How a small binder meets the exposed strand of riboflavin kinase

The surface covered by this binder is a mostly greasy, aromatic strand on riboflavin kinase, with charged residues around it. The binder is a 68-residue miniprotein that lays its second strand and the following loop along that surface, with its first helix alongside. Every structure and every binding effect described here was computed, not measured in a laboratory.

Target, riboflavin kinase (Parcubacteria group): MKVFSGVAQRGEGRAGSLGFPTANIPLGESVLSGVYAGRVEVKGKRYDAAIFADQNRGILEAYLLDFWGELYGQEMTIELGEKLRDAKSFANDDELRAAITADVERVRALAPAATR

Starting binder: QPVESREYPFKAKFRGRELVANRPYLPEELAEGIKEEYPDASADDFEVESDNPEAARYLMALLRELFQ

Predicted structure:
């Protein structure tokens, strides 16, 4: 299991403008670009997350499911899990929004052990 | 489409730091969370912004009540 830590920075991608604010940390080792399920720890609490790895920019972007509170400037630890899909280019914002929505739903579904 | 009681989009800062909201939440939850971590906090520590000015005023009024 690959683990990455860093100080959360405001995401630069289109996801934030589409209602999925993300937090970035450096991608410190080789991880193939793509979308992953993962878990993120911030201030001692753990969250399921959609993780967007971008080898070209050298960053991990995390969207923390059900998070609210102080995020940017906080130490963030990402546990990278299952790859959900390859990175894609999207023709418009509606397609990107739909893809991110589907990624988030897949991440939520992969955490059913907490809801049995 | 029915939406929970938090249909007004808003952004909030606490002592200049942006608060991220990836789920609906109640002002009471915000106040409880902040008081737990910052026992000396007050409503004056918050700045709220919304496309709906009525929502911003409403939230500030609630925060003042919750931090009395």
């Amino acid at each position: 299991m690959k683990v990455f830590s860093g100080v959360a920075q405001r995401g630069e991608g289109r996801a934030g403008s589409l209602g999925f604010p993300t937090a970035n940390i450096p991608l410190g080792e080789s991880v193939l670009s793509g979308v992953y399920a993962g878990r993120v720890e911030v201030k001692g609490k753990r969250y399921d997350a959609a993780i967007f790895a971008d080898q070209n920019r050298g960053i991990l972007e995390a969207y923390l499911l059900d998070f609210w509170g102080e995020l940017y400037g906080q130490e963030m630890t990402i546990e990278l899990g299952e790859k959900l899909r390859d990175a894609k280019s999207f023709a418009n914002d509606d397609e990107l929004r739909a893809a991110i929505t589907a990624d988030v739903e897949r991440v939520r579904a992969l955490a059913p052990a907490a809801t049995r | 489409q029915p939406v929970e009681s938090r249909e007004y989009p808003f952004k909030a800062k606490f002592r200049g730091r942006e608060l991220v909201a990836n789920r609906p939440y109640l002002p009471e939850e915000l106040a409880e969370g902040i008081k737990e971590e910052y026992p000396d906090a007050s409503a004056d520590d918050f700045e709220v912004e919304s496309d709906n000015p009525e929502a911003a005023r409403y939230l500030m009024a609630l925060l003042r009540e919750l931090f009395q």

On the target, Y63, L64, F67, W68 and G69 lay in strands, as did R10, while D66, E70, L71 and Y72 sat in loops with P21 and K43. In the starting model, binder residues R17 and E18 formed salt bridges with E70 and R10, V20 packed against F67, L71 and Y72, and N22 hydrogen-bonded to the target backbone. Helix residues E29 and L30 rested on W68.

The first design combined N22I + E29T + L30Y + Y38N. In the loop, N22 touched Y63 and F67, and its side chain hydrogen-bonded to the backbone of L64. On the helix, E29 and L30 packed on W68, and Y38 hydrogen-bonded to E70. Predicted binding by this variant trailed that of the current lead, the starting design. The model gave no reliable placement for the new side chains, so the cause cannot be assigned to any one of them. One possible factor is that isoleucine cannot replace asparagine's side-chain hydrogen bond.

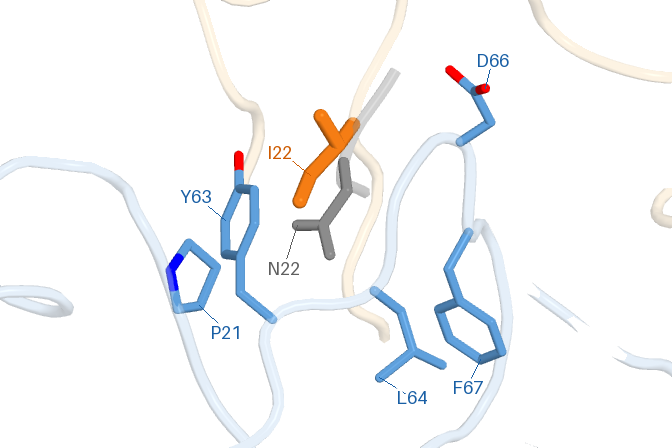
Close-up of N22I with target residues P21, Y63, L64, D66 and F67; the old side chain is gray, the new one orange and the target blue. Dashes in these pictures mark polar contacts in a single prediction; only those that persist from model to model count as bonds in the text.

The second design carried K11R + V20I + G33L + L66V. V20, in the second strand, packed on F67, L71 and Y72, while K11, G33 and L66 had no steady contact with the target. The binder with these four mutations was predicted to bind far more avidly than the current lead. I20 kept the old contacts and added P21, L33 came near W68, and L19 and I34 now packed on W68, although R23 and Y25 no longer did. The extra greasy surface of I20 and L33 probably suited this patch, but the mutations were not separated. All four were carried forward.

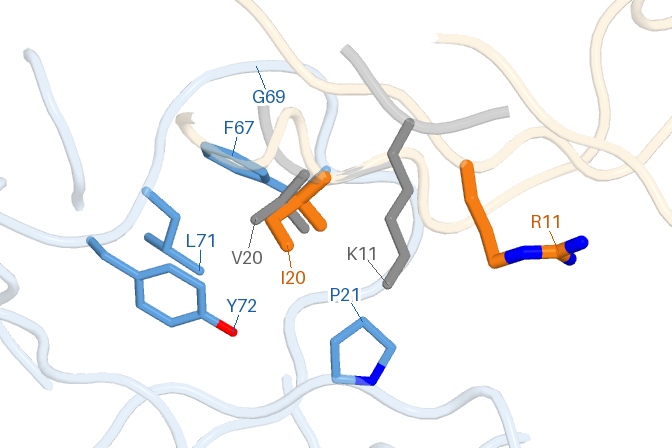
Close-up of V20I and K11R with target residues P21, F67, G69, L71 and Y72.

From that lead, the next design made I20V + N22M + L30A + L33A. I20 packed on P21, F67, L71 and Y72, N22 held the backbone of L64, L30 packed on W68, and L33 lay at its edge. Once these mutations were introduced, the modelled interaction between binder and target weakened greatly. No dependable pose emerged. All four changes removed greasy bulk or a polar side chain, which may have contributed, but their shares cannot be told apart.

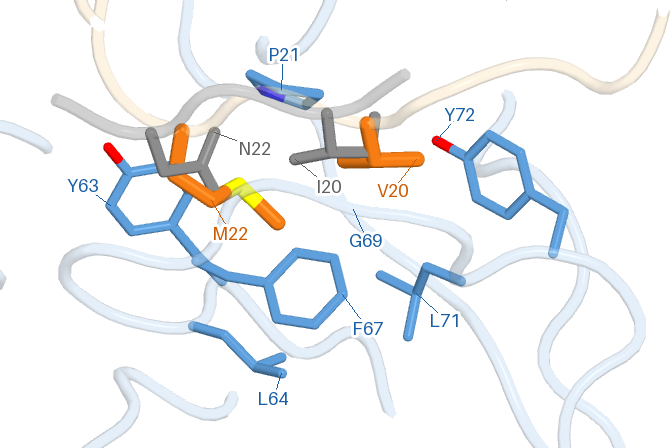
Close-up of N22M and I20V with target residues P21, Y63, L64, F67, G69, L71 and Y72.

E18G came next, alone. E18, in the second strand, formed a salt bridge with the target's R10. With this mutation introduced, what we saw was looser predicted binding. G18 made no steady contact, and the likely reason is simple: glycine has no charge to offer R10.

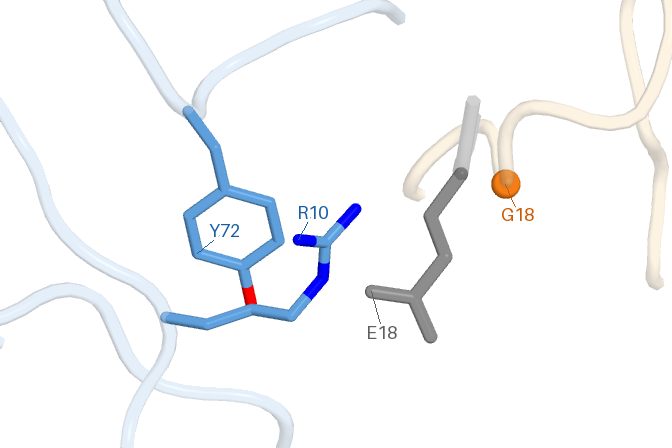
Close-up of E18G with target residues R10 and Y72.

The following design joined I20E + N22D + E37M + Y38F. I20 sat in its greasy pocket of contacts, N22 held the backbone of L64, E37 lay near K43, and Y38 hydrogen-bonded to E70. It was predicted binding to the target that was assessed, and the variant bound far less strongly than the current lead. The new side chains could not be placed with confidence. A charged glutamate among P21, F67 and L71 is a plausible problem, though the other three mutations may have mattered too.

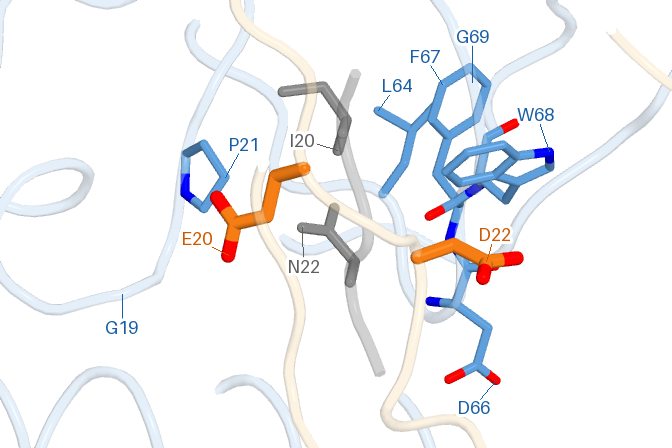
Close-up of N22D and I20E, with the variant laid onto the earlier design's pose, and target residues G19, P21, L64, D66, F67, W68 and G69.

R23V changed a loop residue whose arginine packed on the target's D66. Predicted binding by the R23V variant trailed that of the current lead by a wide margin. V23 still touched D66, but N22 no longer did. Valine cannot answer the negative charge of D66, which probably accounts for part of the loss.

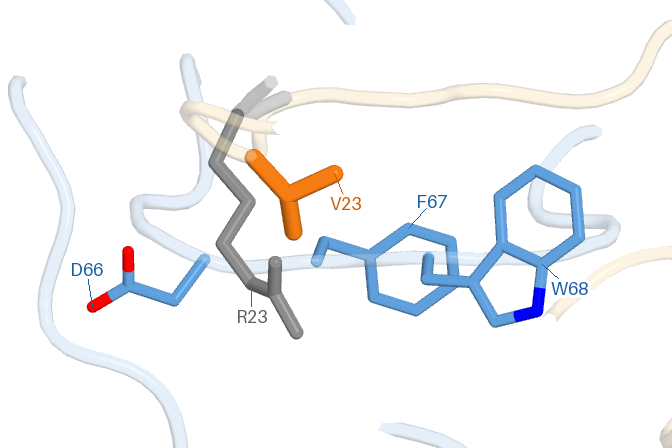
Close-up of R23V with target residues D66, F67 and W68.

L19K altered a strand residue that packed on W68 and G69. The binder with L19K was expected to bind the target far less avidly than the current lead. The contacts do little to explain this: K19 kept both neighbors and added E70, and E37 gained a hydrogen bond to W68, while I20 lost L71. The cost of placing a charged side chain against an aromatic one may have outweighed those gains.

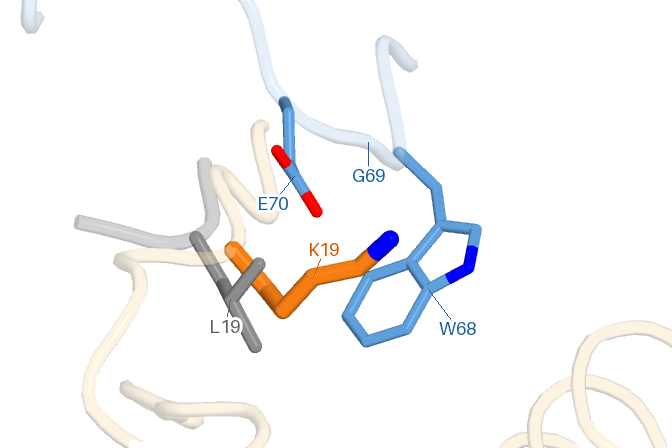
Close-up of L19K with target residues W68, G69 and E70.

N22L then tested the loop asparagine by itself. N22 packed on Y63 and D66, its side chain hydrogen-bonded to the backbone of L64, and its own backbone paired with that of F67. Once N22L was introduced, the predicted interaction between binder and target weakened. L22 gained greasy contacts with P21, L64, F67 and L71 and kept the backbone pairing, and R23 formed a salt bridge with D66. What disappeared was the side-chain hydrogen bond to L64, which leucine cannot make, and I20's contact with P21.

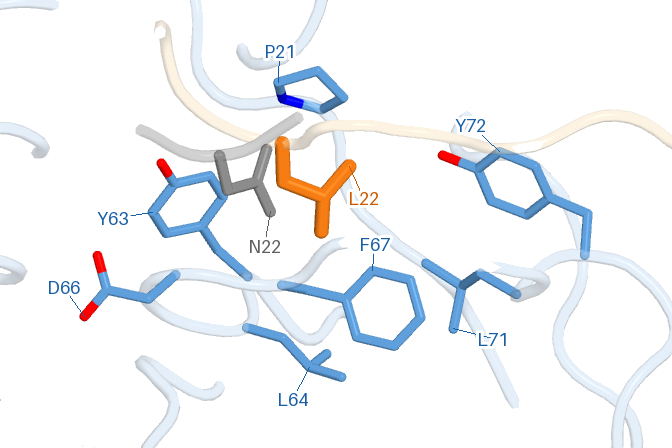
Close-up of N22L with target residues P21, Y63, L64, D66, F67, L71 and Y72.

The next design combined I20V + E28R + L33G + V66L. I20 packed on P21, F67, L71 and Y72, and L33 lay near W68, while E28 and V66 touched nothing steadily. With these mutations introduced, what we saw was much looser predicted binding. The model again offered no trustworthy pose. Less greasy surface at positions 20 and 33 is a reasonable suspicion, but not an isolated cause.

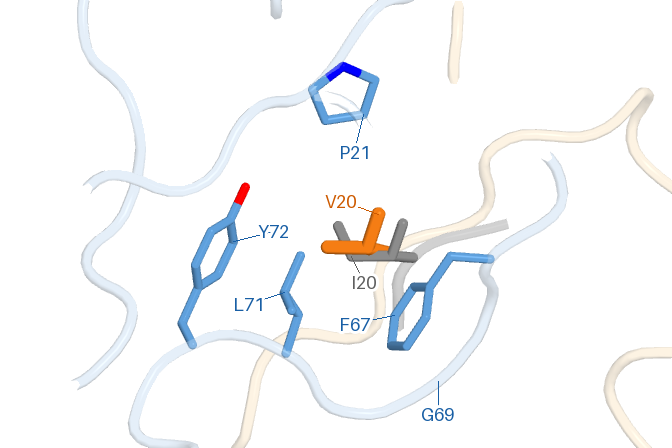
Close-up of I20V with target residues P21, F67, G69, L71 and Y72.

Y25D replaced a loop tyrosine that lightly touched D66, F67 and W68. It was predicted binding to the target that was assessed for Y25D, and the variant bound far less strongly than the current lead. D25 made no steady contact. Aspartate lacks an aromatic ring and would bring a negative charge towards D66, so repulsion is a likely contributor.

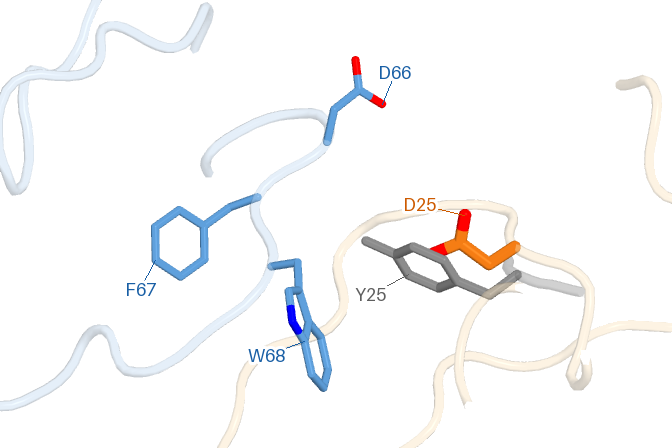
Close-up of Y25D with target residues D66, F67 and W68.

E18D returned to the strand position that formed a salt bridge with R10, exchanging one acid for a shorter one. Predicted binding by the E18D variant surpassed that of the current lead. D18 kept the salt bridge and also packed on Y72. The preserved charge and the added contact probably both helped. E18D was carried forward.

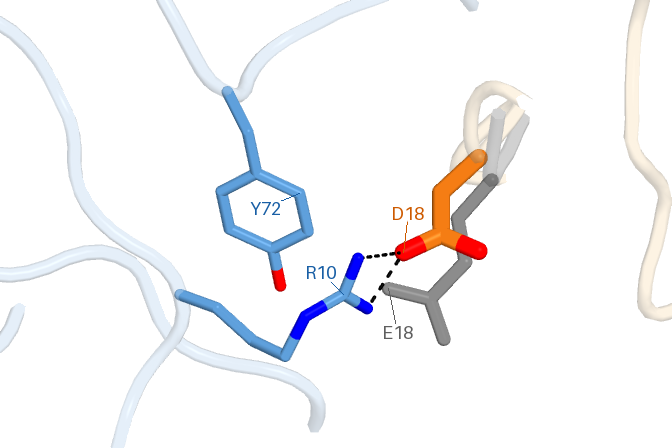
Close-up of E18D with target residues R10 and Y72.

On this new lead, a design brought together D18Q + N22F + Y25A + E37Q. D18 bridged to R10 and packed on Y72, N22 held the backbone of L64, Y25 brushed D66, F67 and W68, and E37 lay near K43. The binder with these mutations was expected to bind far less avidly than the current lead. Its interface could not be modelled with confidence. The set removed two acids, a polar side chain and an aromatic ring, so no single culprit emerges.

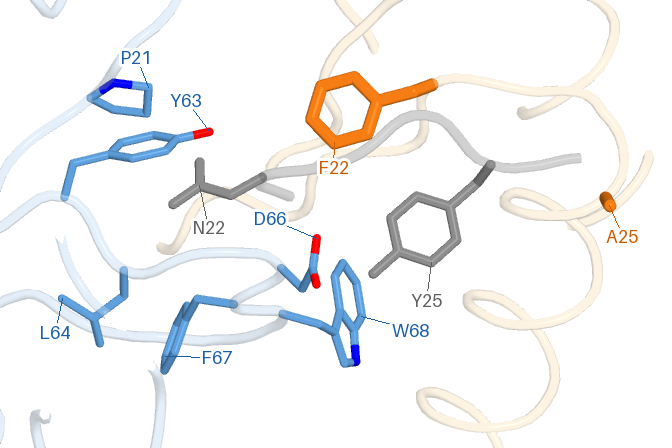
Close-up of N22F and Y25A, with the variant laid onto the earlier design's pose, and target residues P21, Y63, L64, D66, F67 and W68.

R23H revisited the loop arginine that packed on D66. Once R23H was introduced, the predicted interaction between binder and target weakened. H23 touched D66 only lightly, L19 lost its contacts with W68, G69 and E70, and K13 came close to the like-charged R10. Histidine is usually less positively charged than arginine, so a poorer match to D66 is the likeliest reason.

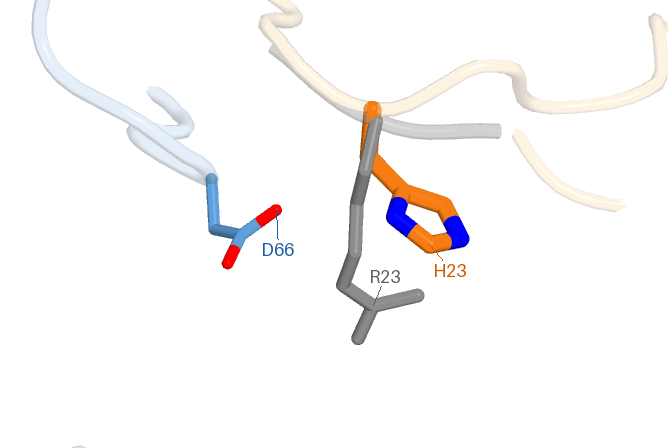
Close-up of R23H with target residue D66.

Another design carried D18F + L19H + Y25W + L30V. D18 bridged to R10, L19 packed on W68, G69 and E70, Y25 lay lightly on D66, F67 and W68, and L30 packed on W68. With these mutations introduced, what we saw was much looser predicted binding. H19 and V30 kept their contacts, W25 packed on D66, and R23 gained a salt bridge with D66. F18, however, lost the bridge to R10, and Y38 lost its hydrogen bond to E70. Those polar losses may explain some of the drop.

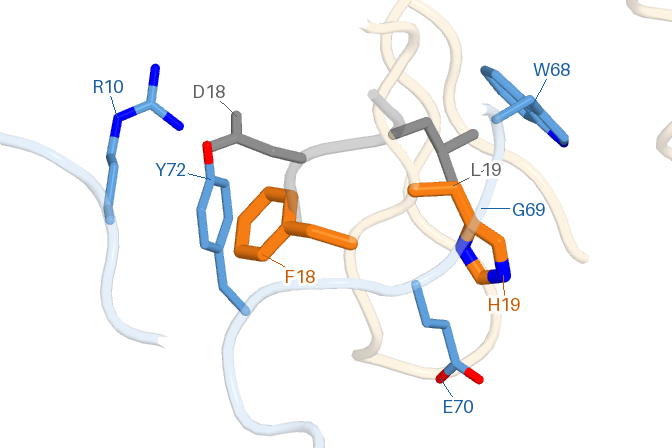
Close-up of L19H and D18F with target residues R10, W68, G69, E70 and Y72.

N22T put a smaller polar residue in the loop, where N22 packed on Y63, D66 and F67 and hydrogen-bonded to the backbone of L64. It was predicted binding to the target that was assessed for N22T, and the variant bound less strongly than the current lead. The contacts do not explain why. T22's side chain hydrogen-bonded to the backbones of L64, D66 and F67, and R23 gained a salt bridge with D66; the one recorded loss was D18's packing on Y72.

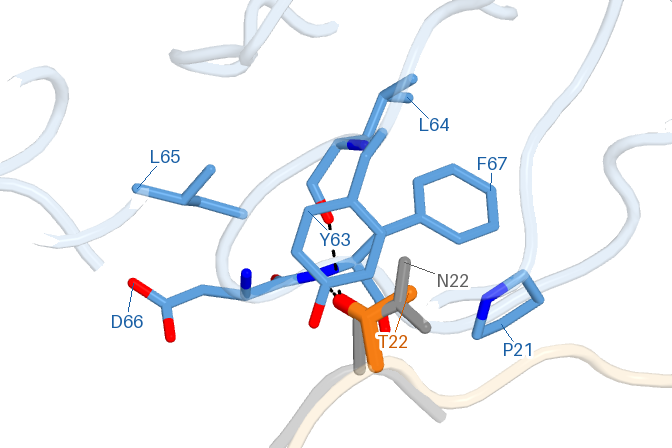
Close-up of N22T with target residues P21, Y63, L64, L65, D66 and F67.

R64E reversed a charge on the second helix, where R64 had no steady target contact. Predicted binding by the R64E variant resembled that of the current lead. E64 made no steady contact either, which fits a position away from the interface. The mutation was not carried forward.

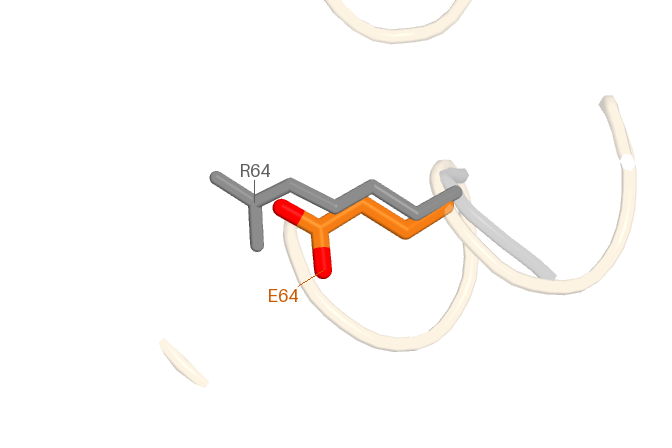
Close-up of R64E, with no target residue close enough to be drawn.

The last design was I20S, alone. I20 packed on P21, F67, L71 and Y72, and its backbone paired with that of G69. The binder with I20S was expected to bind the target far less avidly than the current lead. No reliable pose was found for S20. Serine is small and polar, so it probably could not replace the greasy contacts.

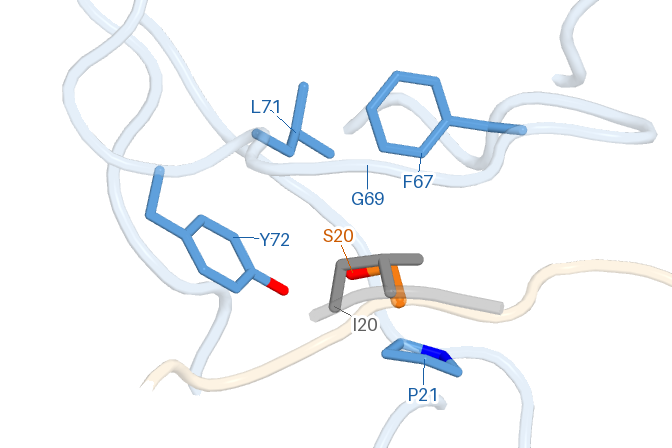
Close-up of I20S with target residues P21, F67, G69, L71 and Y72.

The best design overall was therefore the starting binder with K11R + V20I + G33L + L66V + E18D, predicted to bind far better than the start.

Final binder: QPVESREYPFRAKFRGRDLIANRPYLPEELAELIKEEYPDASADDFEVESDNPEAARYLMALLREVFQ

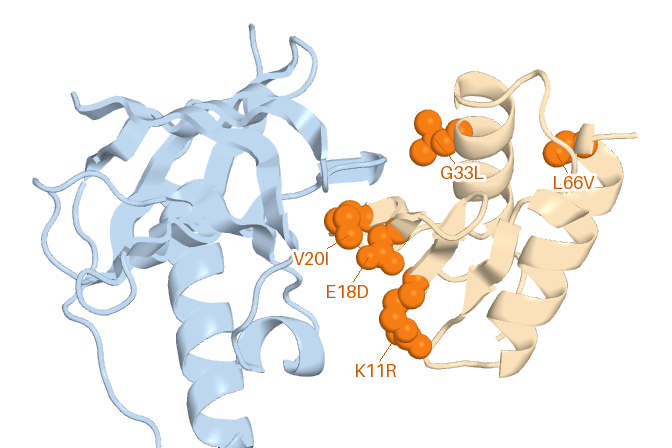
The whole final complex, with the target pale blue, the binder pale orange and the side chains that differ from the start shown as orange spheres.

Taken together, the predictions favor a binder that pairs its strand with this surface and matches each neighbor in character. Position 20 wants a large greasy side chain against P21, F67, L71 and Y72: serine alone was far worse, and valine and glutamate appeared only in weaker combinations. Position 18 wants an acid facing R10, with aspartate favored over glutamate and glycine worse than either. Position 19 favors leucine over lysine beside W68. Asparagine is the best residue tried at 22, where leucine and threonine each cost binding, even though threonine kept the hydrogen bonds. Position 23 wants arginine near D66, and position 25 should avoid aspartate there; tyrosine remains the safest choice seen. Greasy residues at 30, 33 and 34 appear to suit W68, but changes at 30 and 33 came only in groups, and 34 was never changed. R17 and Y38 both engage E70 and seem worth keeping, though neither was tested alone. Above all, the predictions advise against putting polar or charged groups into the greasy contacts, and against losing the charges that face R10 and D66.